# Side-chain changes in a nanobody directed at a RelE/ParE family toxin

The target was a type II toxin-antitoxin system RelE/ParE family toxin from Gammaproteobacteria.

Target sequence: MSKLVLVFVNGADDEFKKDLSRQAQEKFATDLAMMMDGLKPLSDSKPMSGLGKGVLELKKNGRPAYRCVYVIRNGTIYVLHAFSKTSNGTSKANETTIKSRYKSIP

Starting nanobody, numbered sequentially along the chain: EVQLVESGGRLVRTGGSLRLSCAASGSTFPGLAIGWFRQAPGKEREVVALILGDEALKWHADFVKGRFTISRDNAKNTVYLQMNSLKPEDTAVYYCAAFDLDLFRFYWGQGTQVTVSS

Predicted complex (target, then binder):
């Protein structure tokens, strides 16, 4: 099985470290490491329609809930956005960030 | 850098029990996930069980649920896989793996053979 390279796009690394709880960081990092070795992630992974071809999200439910959005292209896992889910306007801001970063990957 | 040494693999009878050990050296800082994988001849390597560094999350594959239990002894820097109700299908080389969550890398042990006879 081919190994994949991991890239955090345009500040997604800062989001991953600062905007996720420690437990969410550990869970999503394990998922990413497994995918780098060609294994399925442990977390539920769901397509996100309208945000870019092949864009998926890893989910950690709870209060707050957390998401890690990624796409795999040409042997690379691009992490586009990591965030906590909140009410009011968060989904539009998050979608804008995801779309913008998706367009920026090669 | 993490070094992993597996031990405990041997021949056991169907229905028997076995405990595998994985001694880790180098680093055991928070966020290091460690776990067990297995590979039978002619099959792909598959994840058996994982444990995150603080034991807040343990995960077991459905095919071993209720039979295998992962645990950790932080004082000995050792992770265990308790294997009960063993079946011939569990015959495989069992690998210990650690995930460096900061570098997103696997470190693999050399493997230990488990053989379950009927």
């Amino acid at each position: 099985m081919s190994k994949l390279v991991l890239v955090f796009v345009n500040g997604a690394d800062d989001e991953f470290k600062k905007d996720l709880s420690r437990q969410a960081q550990e869970k999503f990092a394990t998922d990413l490491a497994m995918m780098m070795d060609g294994l399925k992630p442990l977390s539920d992974s769901k397509p996100m329609s309208g945000l870019g071809k092949g864009v998926l999200e890893l989910k950690k439910n709870g209060r707050p809930a957390y998401r890690c959005v990624y796409v795999i292209r040409n042997g690379t896992i691009y992490v586009l956005h990591a965030f906590s889910k909140t009410s009011n306007g968060t989904s539009k801001a998050n979608e804008t960030t995801i779309k913008s970063r998706y367009k920026s990957i090669p | 850098e993490v070094q992993l040494v597996e031990s405990g693999g041997r021949l056991v009878r169907t229905g028997g029990s076995l405990r595998l050990s994985c001694a880790a050296s180098g680093s055991t800082f928070p966020g290091l996930a460690i776990g067990w994988f297995r590979q039978a001849p002619g099959k792909e390597r598959e994840v058996v069980a994982l444990i995150l560094g603080d034991e807040a999350l343990k995960w077991h594959a459905d095919f071993v649920k209720g039979r295998f239990t992962i645990s950790r002894d932080n004082a000995k820097n050792t992770v265990y896989l308790q294997m009960n109700s063993l079946k011939p299908e569990d015959t495989a080389v069992y690998y210990c793996a650690a995930f460096d969550l900061d570098l997103f890398r696997f470190y693999w042990g050399q493997g230990t053979q488990v053989t379950v006879s009927s």

All structures and binding outcomes described here were predicted by computation, and none was measured in an assay.

## 1. Phe106Leu

Phe106, in the nanobody's CDR3, lay against Ala33 and Asp37 on a target helix. Changing it to leucine was predicted to strengthen binding greatly, and this variant became the working design. Leucine kept both contacts, while binder Val47, Phe99 and Leu101 gained target Leu42, Met34 and Thr30, respectively. The smaller side chain probably let the surrounding surface settle closer.

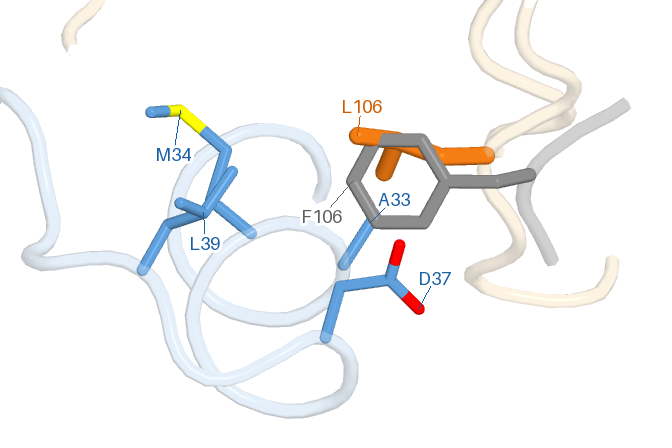
Phe106Leu, with the old side chain in gray, the new one in orange, and target Ala33, Met34, Asp37 and Leu39 in blue. Throughout, dashed lines are the polar contacts of just the one model drawn; the text counts only contacts that most of the models share.

## 2. Leu52Arg and Leu57Glu

In CDR2, Leu52 grazed target Glu26 and Thr30, while Leu57 had no stable partner. Together, arginine at 52 and glutamate at 57 were expected to help, and both were carried forward. Arg52 sat near the like-charged target Lys27 and Glu57 made no lasting contact, so the contacts did not explain the gain, and neither change could be credited alone.

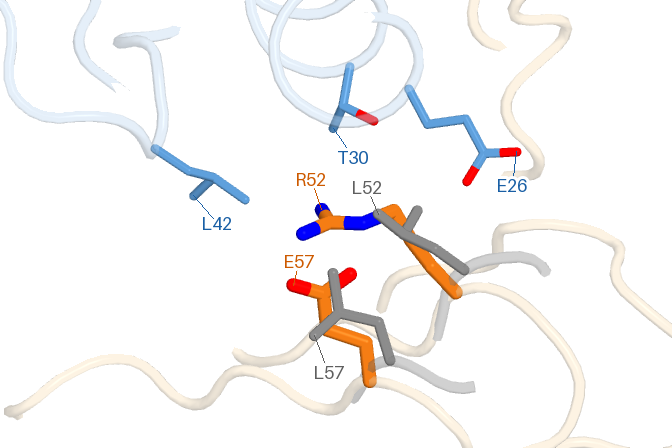
Leu52Arg and Leu57Glu with target Glu26, Thr30 and Leu42.

## 3. Phe99Leu

Leucine replaced Phe99 of CDR3, whose ring covered target Thr30, Ala33 and Met34. The variant underperformed the working design in silico. Leu99 shifted to target Glu26, Ala29 and Thr30, and binder Leu101 lost the latter two. Leucine seemed too small to cover the same stretch of helix.

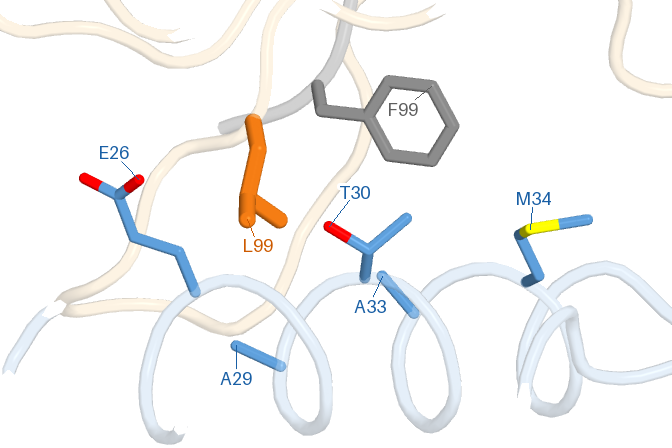
Phe99Leu with target Glu26, Ala29, Thr30, Ala33 and Met34.

## 4. Phe99His

The same phenylalanine, resting on target Thr30, Ala33 and Met34, was next changed to histidine. The predicted effect was strongly negative. His99 met target Ala29 and Ala33 and hydrogen-bonded to Thr30, but missed Met34, and binder Leu101 again lost contacts. A polar ring apparently could not replace the hydrophobic packing, even with a new salt bridge between binder Arg52 and target Glu26.

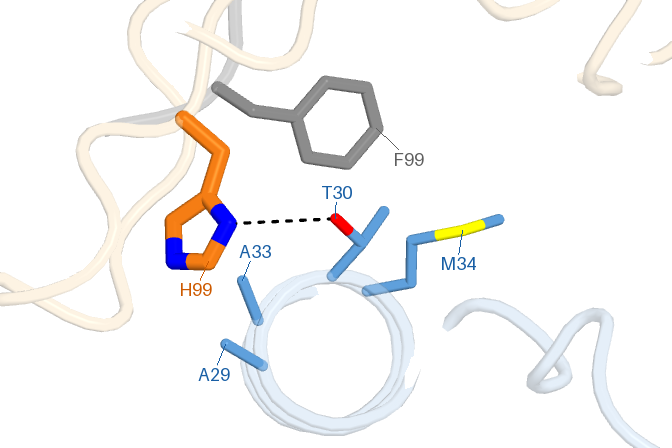
Phe99His with target Ala29, Thr30, Ala33 and Met34.

## 5. Lys58Thr

Lys58 of CDR2, which made no persistent contact with the toxin, became threonine. Predicted binding was essentially unchanged, and lysine was retained. Threonine also found no partner, consistent with a position outside the interface.

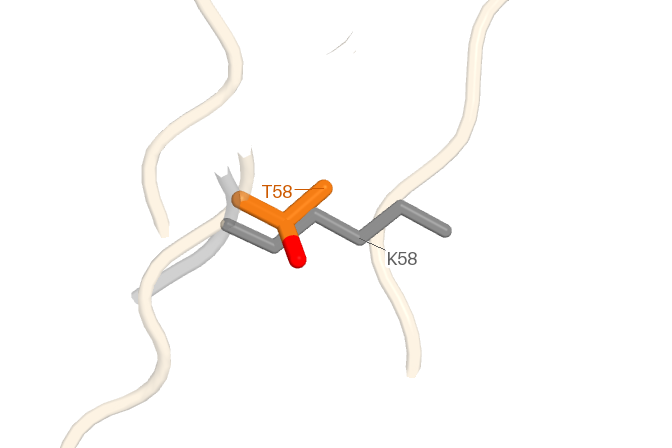
Lys58Thr, with no target residue near enough to draw.

## 6. Phe99Leu and Phe104Ala

Leucine at 99, in place of the ring on target Thr30, Ala33 and Met34, was combined with alanine at 104. Phe104 of CDR3 had occupied a hydrophobic pocket formed by target Leu6, Phe8, Phe16, Ala29, Leu32 and Ala33. The pair was expected to hurt severely. Ala104 reached only target Ala29, and Leu99 only Ala29 and Thr30. Emptying the pocket probably added to the cost already seen for Phe99Leu.

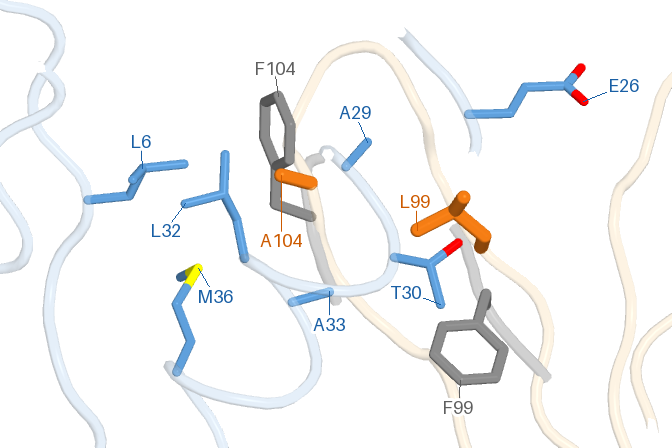
Phe99Leu and Phe104Ala with target residues including Leu6, Ala29, Thr30 and Leu32.

## 7. Arg105Gly and Leu106Phe

In CDR3, Arg105 brushed target Ala33, and Leu106 by now rested only on target Asp37. Placing glycine at 105 and restoring phenylalanine at 106 was predicted to weaken binding greatly. Gly105 had no stable contact, and although Phe106 touched target Ala33, Met34 and Asp37, binder Leu101 lost target Thr30. Renewed crowding was a plausible cause, though glycine may also have loosened the loop.

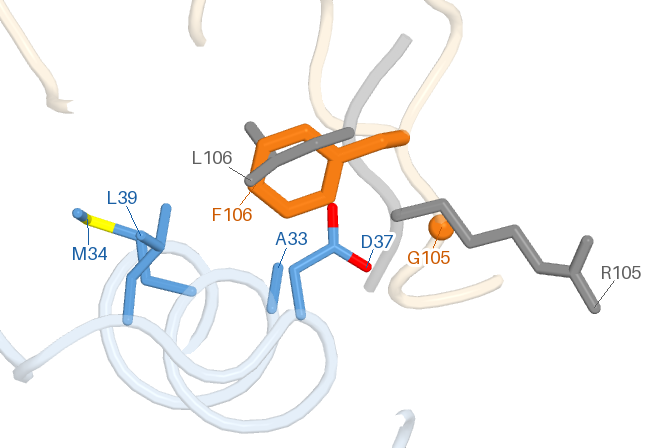
Arg105Gly and Leu106Phe with target Ala33, Met34, Asp37 and Leu39.

## 8. Ala56Gly and Phe99Leu

Glycine replaced Ala56, a CDR2 residue without a regular partner, while leucine again replaced the ring on target Thr30, Ala33 and Met34. The predicted effect was negative, as for Phe99Leu alone. Gly56 stayed free, and Leu99 touched only target Ala29 and Thr30, again suggesting that its failure to reach Ala33 and Met34 mattered.

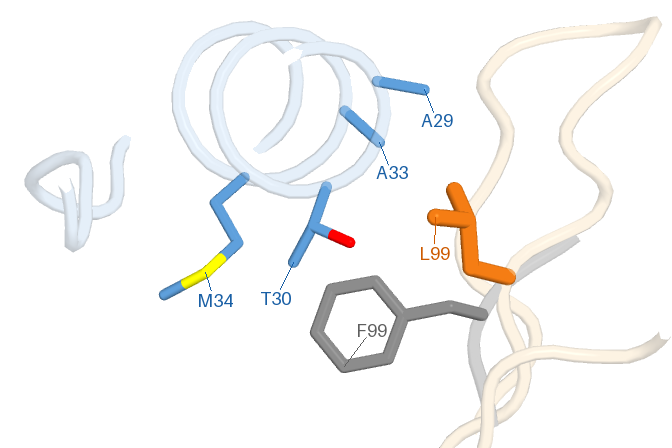
Phe99Leu with target Ala29, Thr30, Ala33 and Met34.

## 9. Arg105Lys

Binder Arg105, in glancing contact with target Ala33, was exchanged for lysine. The variant performed about as well as the working design in silico and was not adopted. Lysine preserved both the charge and the light contact, which probably accounted for the similarity.

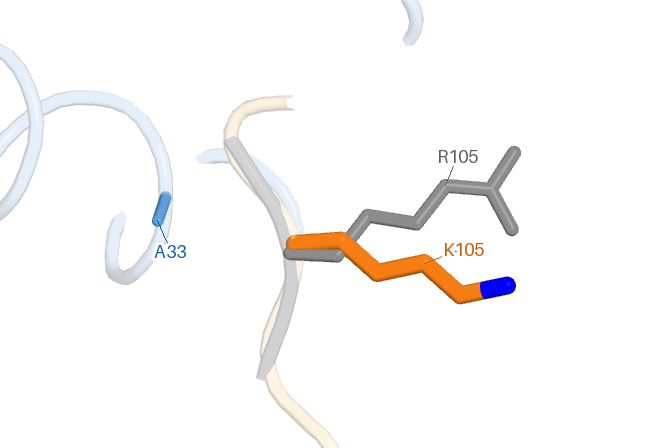
Arg105Lys with target Ala33.

## 10. Trp59Met

Trp59 of CDR2 leaned on Leu42 in a target loop. Methionine here was expected neither to help nor to hurt, and tryptophan stayed. Met59 held the same contact, suggesting that a flexible hydrophobic chain could serve as well as a ring.

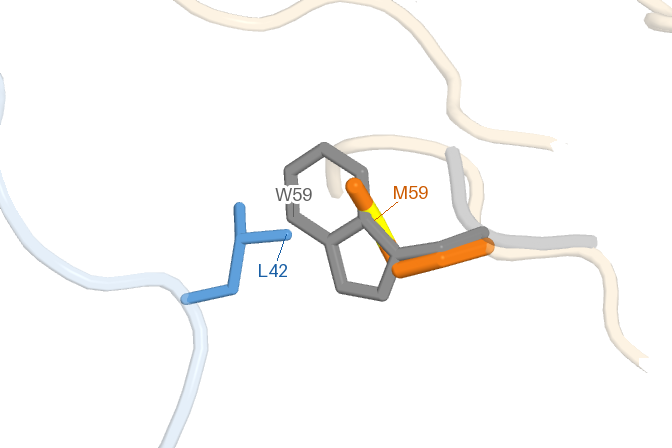
Trp59Met with target Leu42.

## 11. Arg52Val

Valine replaced binder Arg52, whose positive charge lay near target Lys27. This change was predicted to weaken binding. Val52 pressed against target Glu26, while binder Asp54 gained a salt bridge to target Arg22 but also approached the like-charged Glu26. A short nonpolar side chain may have been poorly suited to this charged edge of the site.

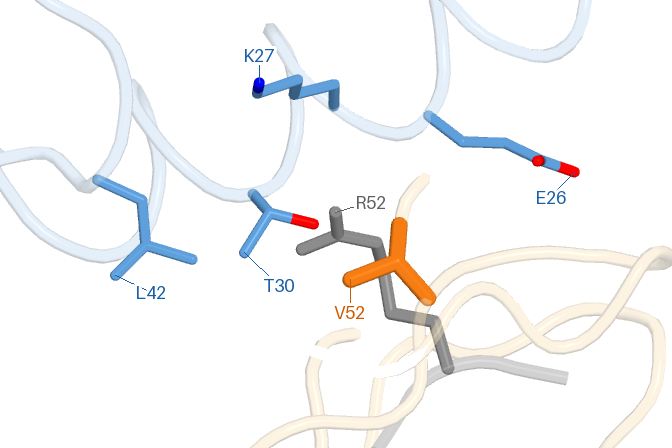
Arg52Val with target Glu26, Lys27, Thr30 and Leu42.

## 12. Phe104Arg

Binder Phe104, seated in the pocket between the target's strand and helices, was changed to arginine. The variant underperformed by a wide margin in silico. Arg104 retained target Leu6 and Phe8 and formed a salt bridge with Asp13, but lay near Lys17 and lost the other pocket contacts. The ion pair apparently could not repay the cost of putting a charge in hydrophobic surroundings.

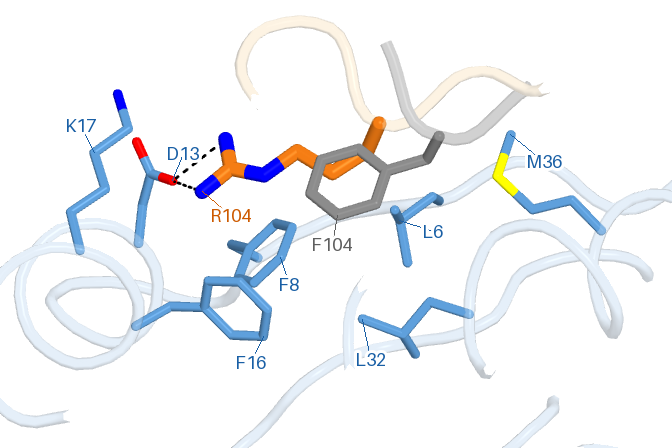
Phe104Arg with target residues including Leu6, Phe8, Asp13 and Lys17.

## 13. Arg52Gln

Glutamine was substituted for binder Arg52, the neighbour of target Lys27. The predicted effect was neutral, so arginine remained. Gln52 avoided the like-charge pairing and hydrogen-bonded to target Thr30. Taken with the valine variant, this suggested that length or polarity mattered more than positive charge.

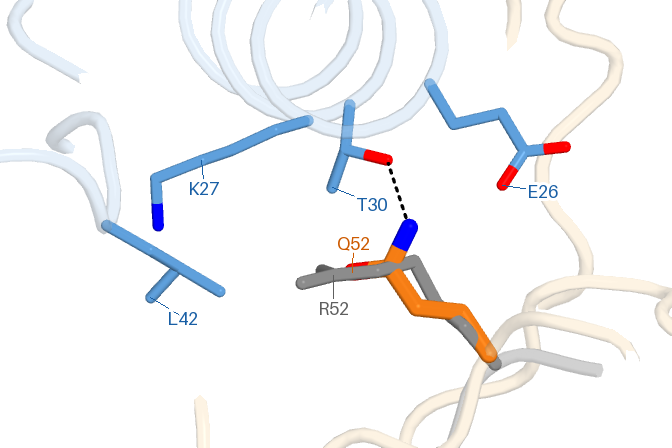
Arg52Gln with target Glu26, Lys27, Thr30 and Leu42.

## 14. Leu101Ile and Phe104Trp

Leu101 of CDR3, lying along target Glu26, Ala29 and Thr30, became isoleucine, and the pocket-filling Phe104 became tryptophan. Binding was predicted to weaken sharply. Ile101 moved to target Gln25 and Ala29, Trp104 kept the pocket contacts except Ala33, and binder Phe99 lost target Met34. Both replacements were hydrophobic, so shape seemed important, although their effects could not be separated.

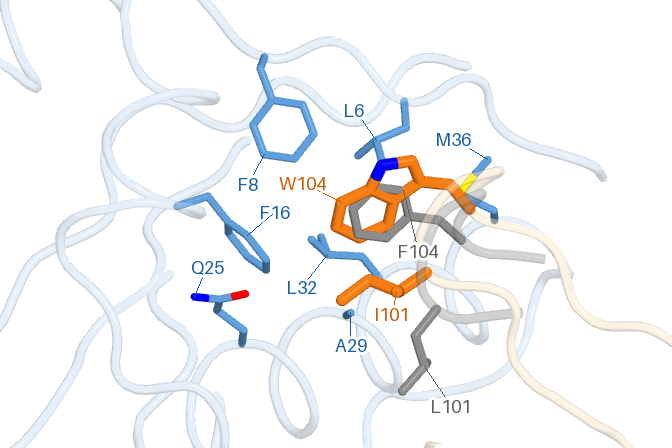
Leu101Ile and Phe104Trp with target residues including Phe8, Phe16, Gln25 and Ala29.

## 15. Phe104Asn

Asparagine took the place of binder Phe104 among target Leu6, Phe8, Phe16 and the adjoining helix. It was expected to hurt greatly. Asn104 touched only target Phe8 and was probably both too short and too polar for the pocket.

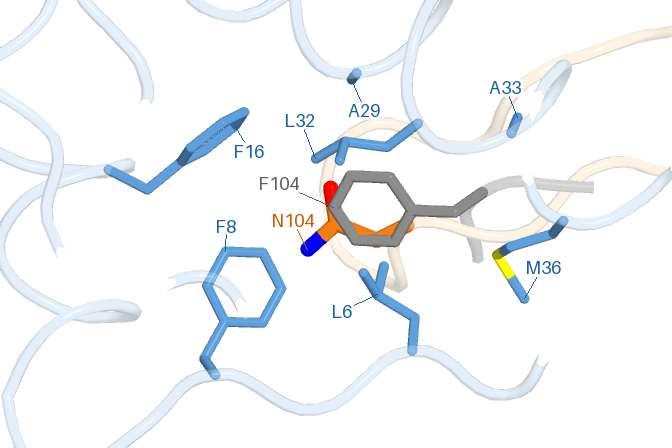
Phe104Asn with target residues including Leu6, Phe8, Phe16 and Leu32.

## 16. Leu101Asp and Phe104His

Aspartate replaced binder Leu101 on target Glu26, Ala29 and Thr30, and histidine replaced Phe104 in the pocket. In silico, the variant heavily underperformed the working design. Asp101 had no lasting contact, perhaps being repelled by target Glu26, and His104 kept only target Leu6. Lost hydrophobic packing at either position or both was the likely cause.

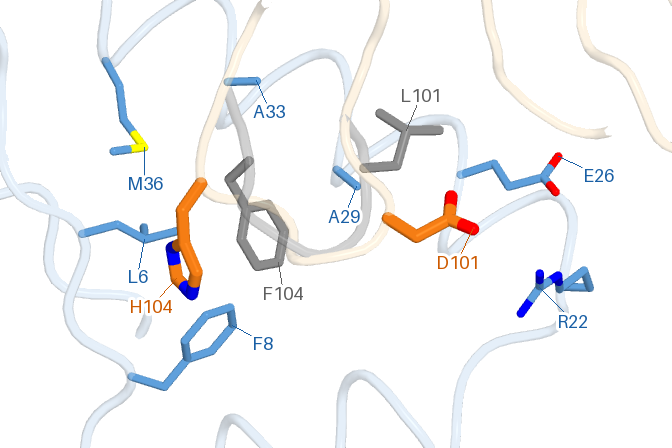
Leu101Asp and Phe104His with target residues including Leu6, Phe8, Glu26 and Ala29.

## 17. Leu106Gly

Binder Leu106, resting against target Asp37, was reduced to glycine. The predicted effect was positive, and the variant became the working design. Gly106 only skimmed Asp37, but binder Ala33, Leu50 and Arg52 gained packing against target Thr30, Leu42 and Lys27, respectively. Binder Val47 lost target Met34, and binder Phe99 lost target Thr30. As in the first variant, removing bulk here seemed to let the nanobody reseat more favorably.

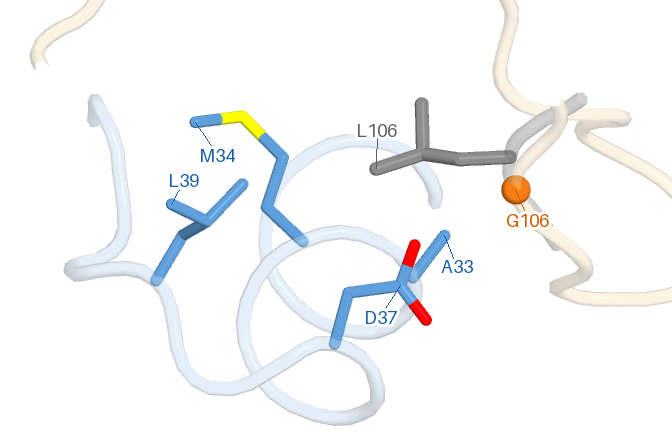
Leu106Gly with target Ala33, Met34, Asp37 and Leu39.

## 18. Ala33Val

The nanobody's own Ala33, in CDR1, now sat against target Thr30. Enlarging it to valine was expected to hurt. Val33 made only marginal contact with Thr30, and binder Arg52 left target Lys27 for a salt bridge with Glu26. The branched side chain may have disturbed a close fit that better charge pairing could not make up for.

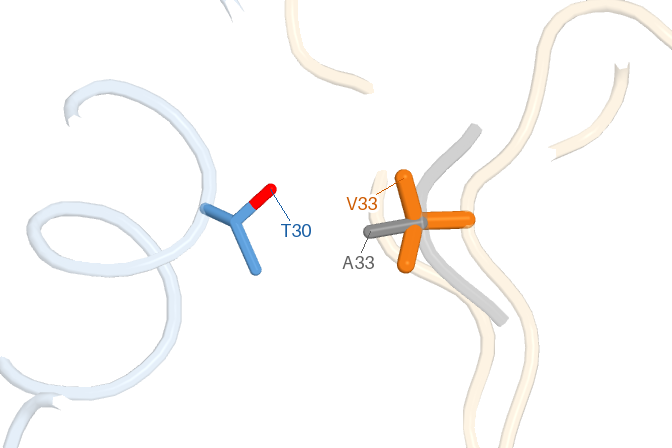
Binder Ala33Val with target Thr30.

## 19. Leu32Ala

Binder Leu32, a CDR1 residue with no sustained target contact, was shortened to alanine. No appreciable effect on binding was predicted, and leucine was kept. Ala32 likewise stayed off the target, which probably explained the tolerance, although binder Leu50 shifted from target Leu42 to Thr30.

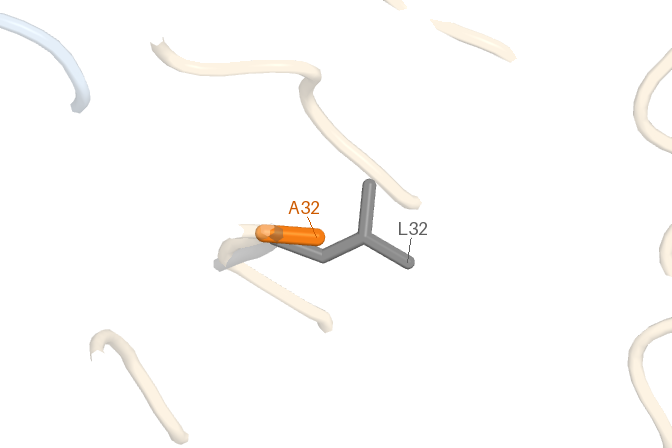
Binder Leu32Ala, with no target residue near enough to draw.

## The final design and the target's preferences

The best design was variant 17, which differed from the start by Leu52Arg, Leu57Glu and Phe106Gly. It far outperformed the starting nanobody in silico, and its interface was modelled with confidence.

Final sequence: EVQLVESGGRLVRTGGSLRLSCAASGSTFPGLAIGWFRQAPGKEREVVALIRGDEAEKWHADFVKGRFTISRDNAKNTVYLQMNSLKPEDTAVYYCAAFDLDLFRGYWGQGTQVTVSS

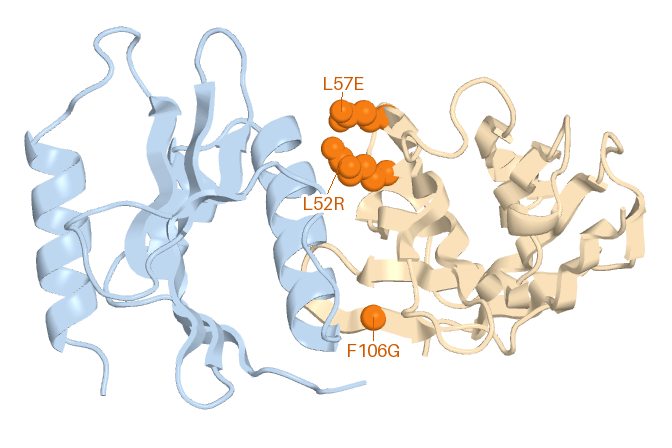
The final complex, with the target in pale blue, the binder in pale orange and the side chains that differ from the start as orange spheres.

The predictions favored a hydrophobic CDR3 core, with Phe104 in the pocket of target Leu6, Phe8, Phe16, Ala29 and Leu32, and Phe99 over target Ala33 and Met34. Binder Leu101 lay along target Glu26, Ala29 and Thr30, although it was never changed alone. Around this core, they favored minimal bulk at binder position 106, alanine over valine at 33, and a long polar side chain at 52. Either tryptophan or methionine at 59 served against target Leu42. The framework residues Phe37 and Trp108 covered target Leu39, and Trp108 hydrogen-bonded to target Asp37, but neither was varied.

The changes the predictions disfavored were smaller or polar replacements for the phenylalanines at 99 and 104, a charge in the pocket, and a bulky ring at 106. New salt bridges and hydrogen bonds did not rescue variants that gave up the hydrophobic fit of the core.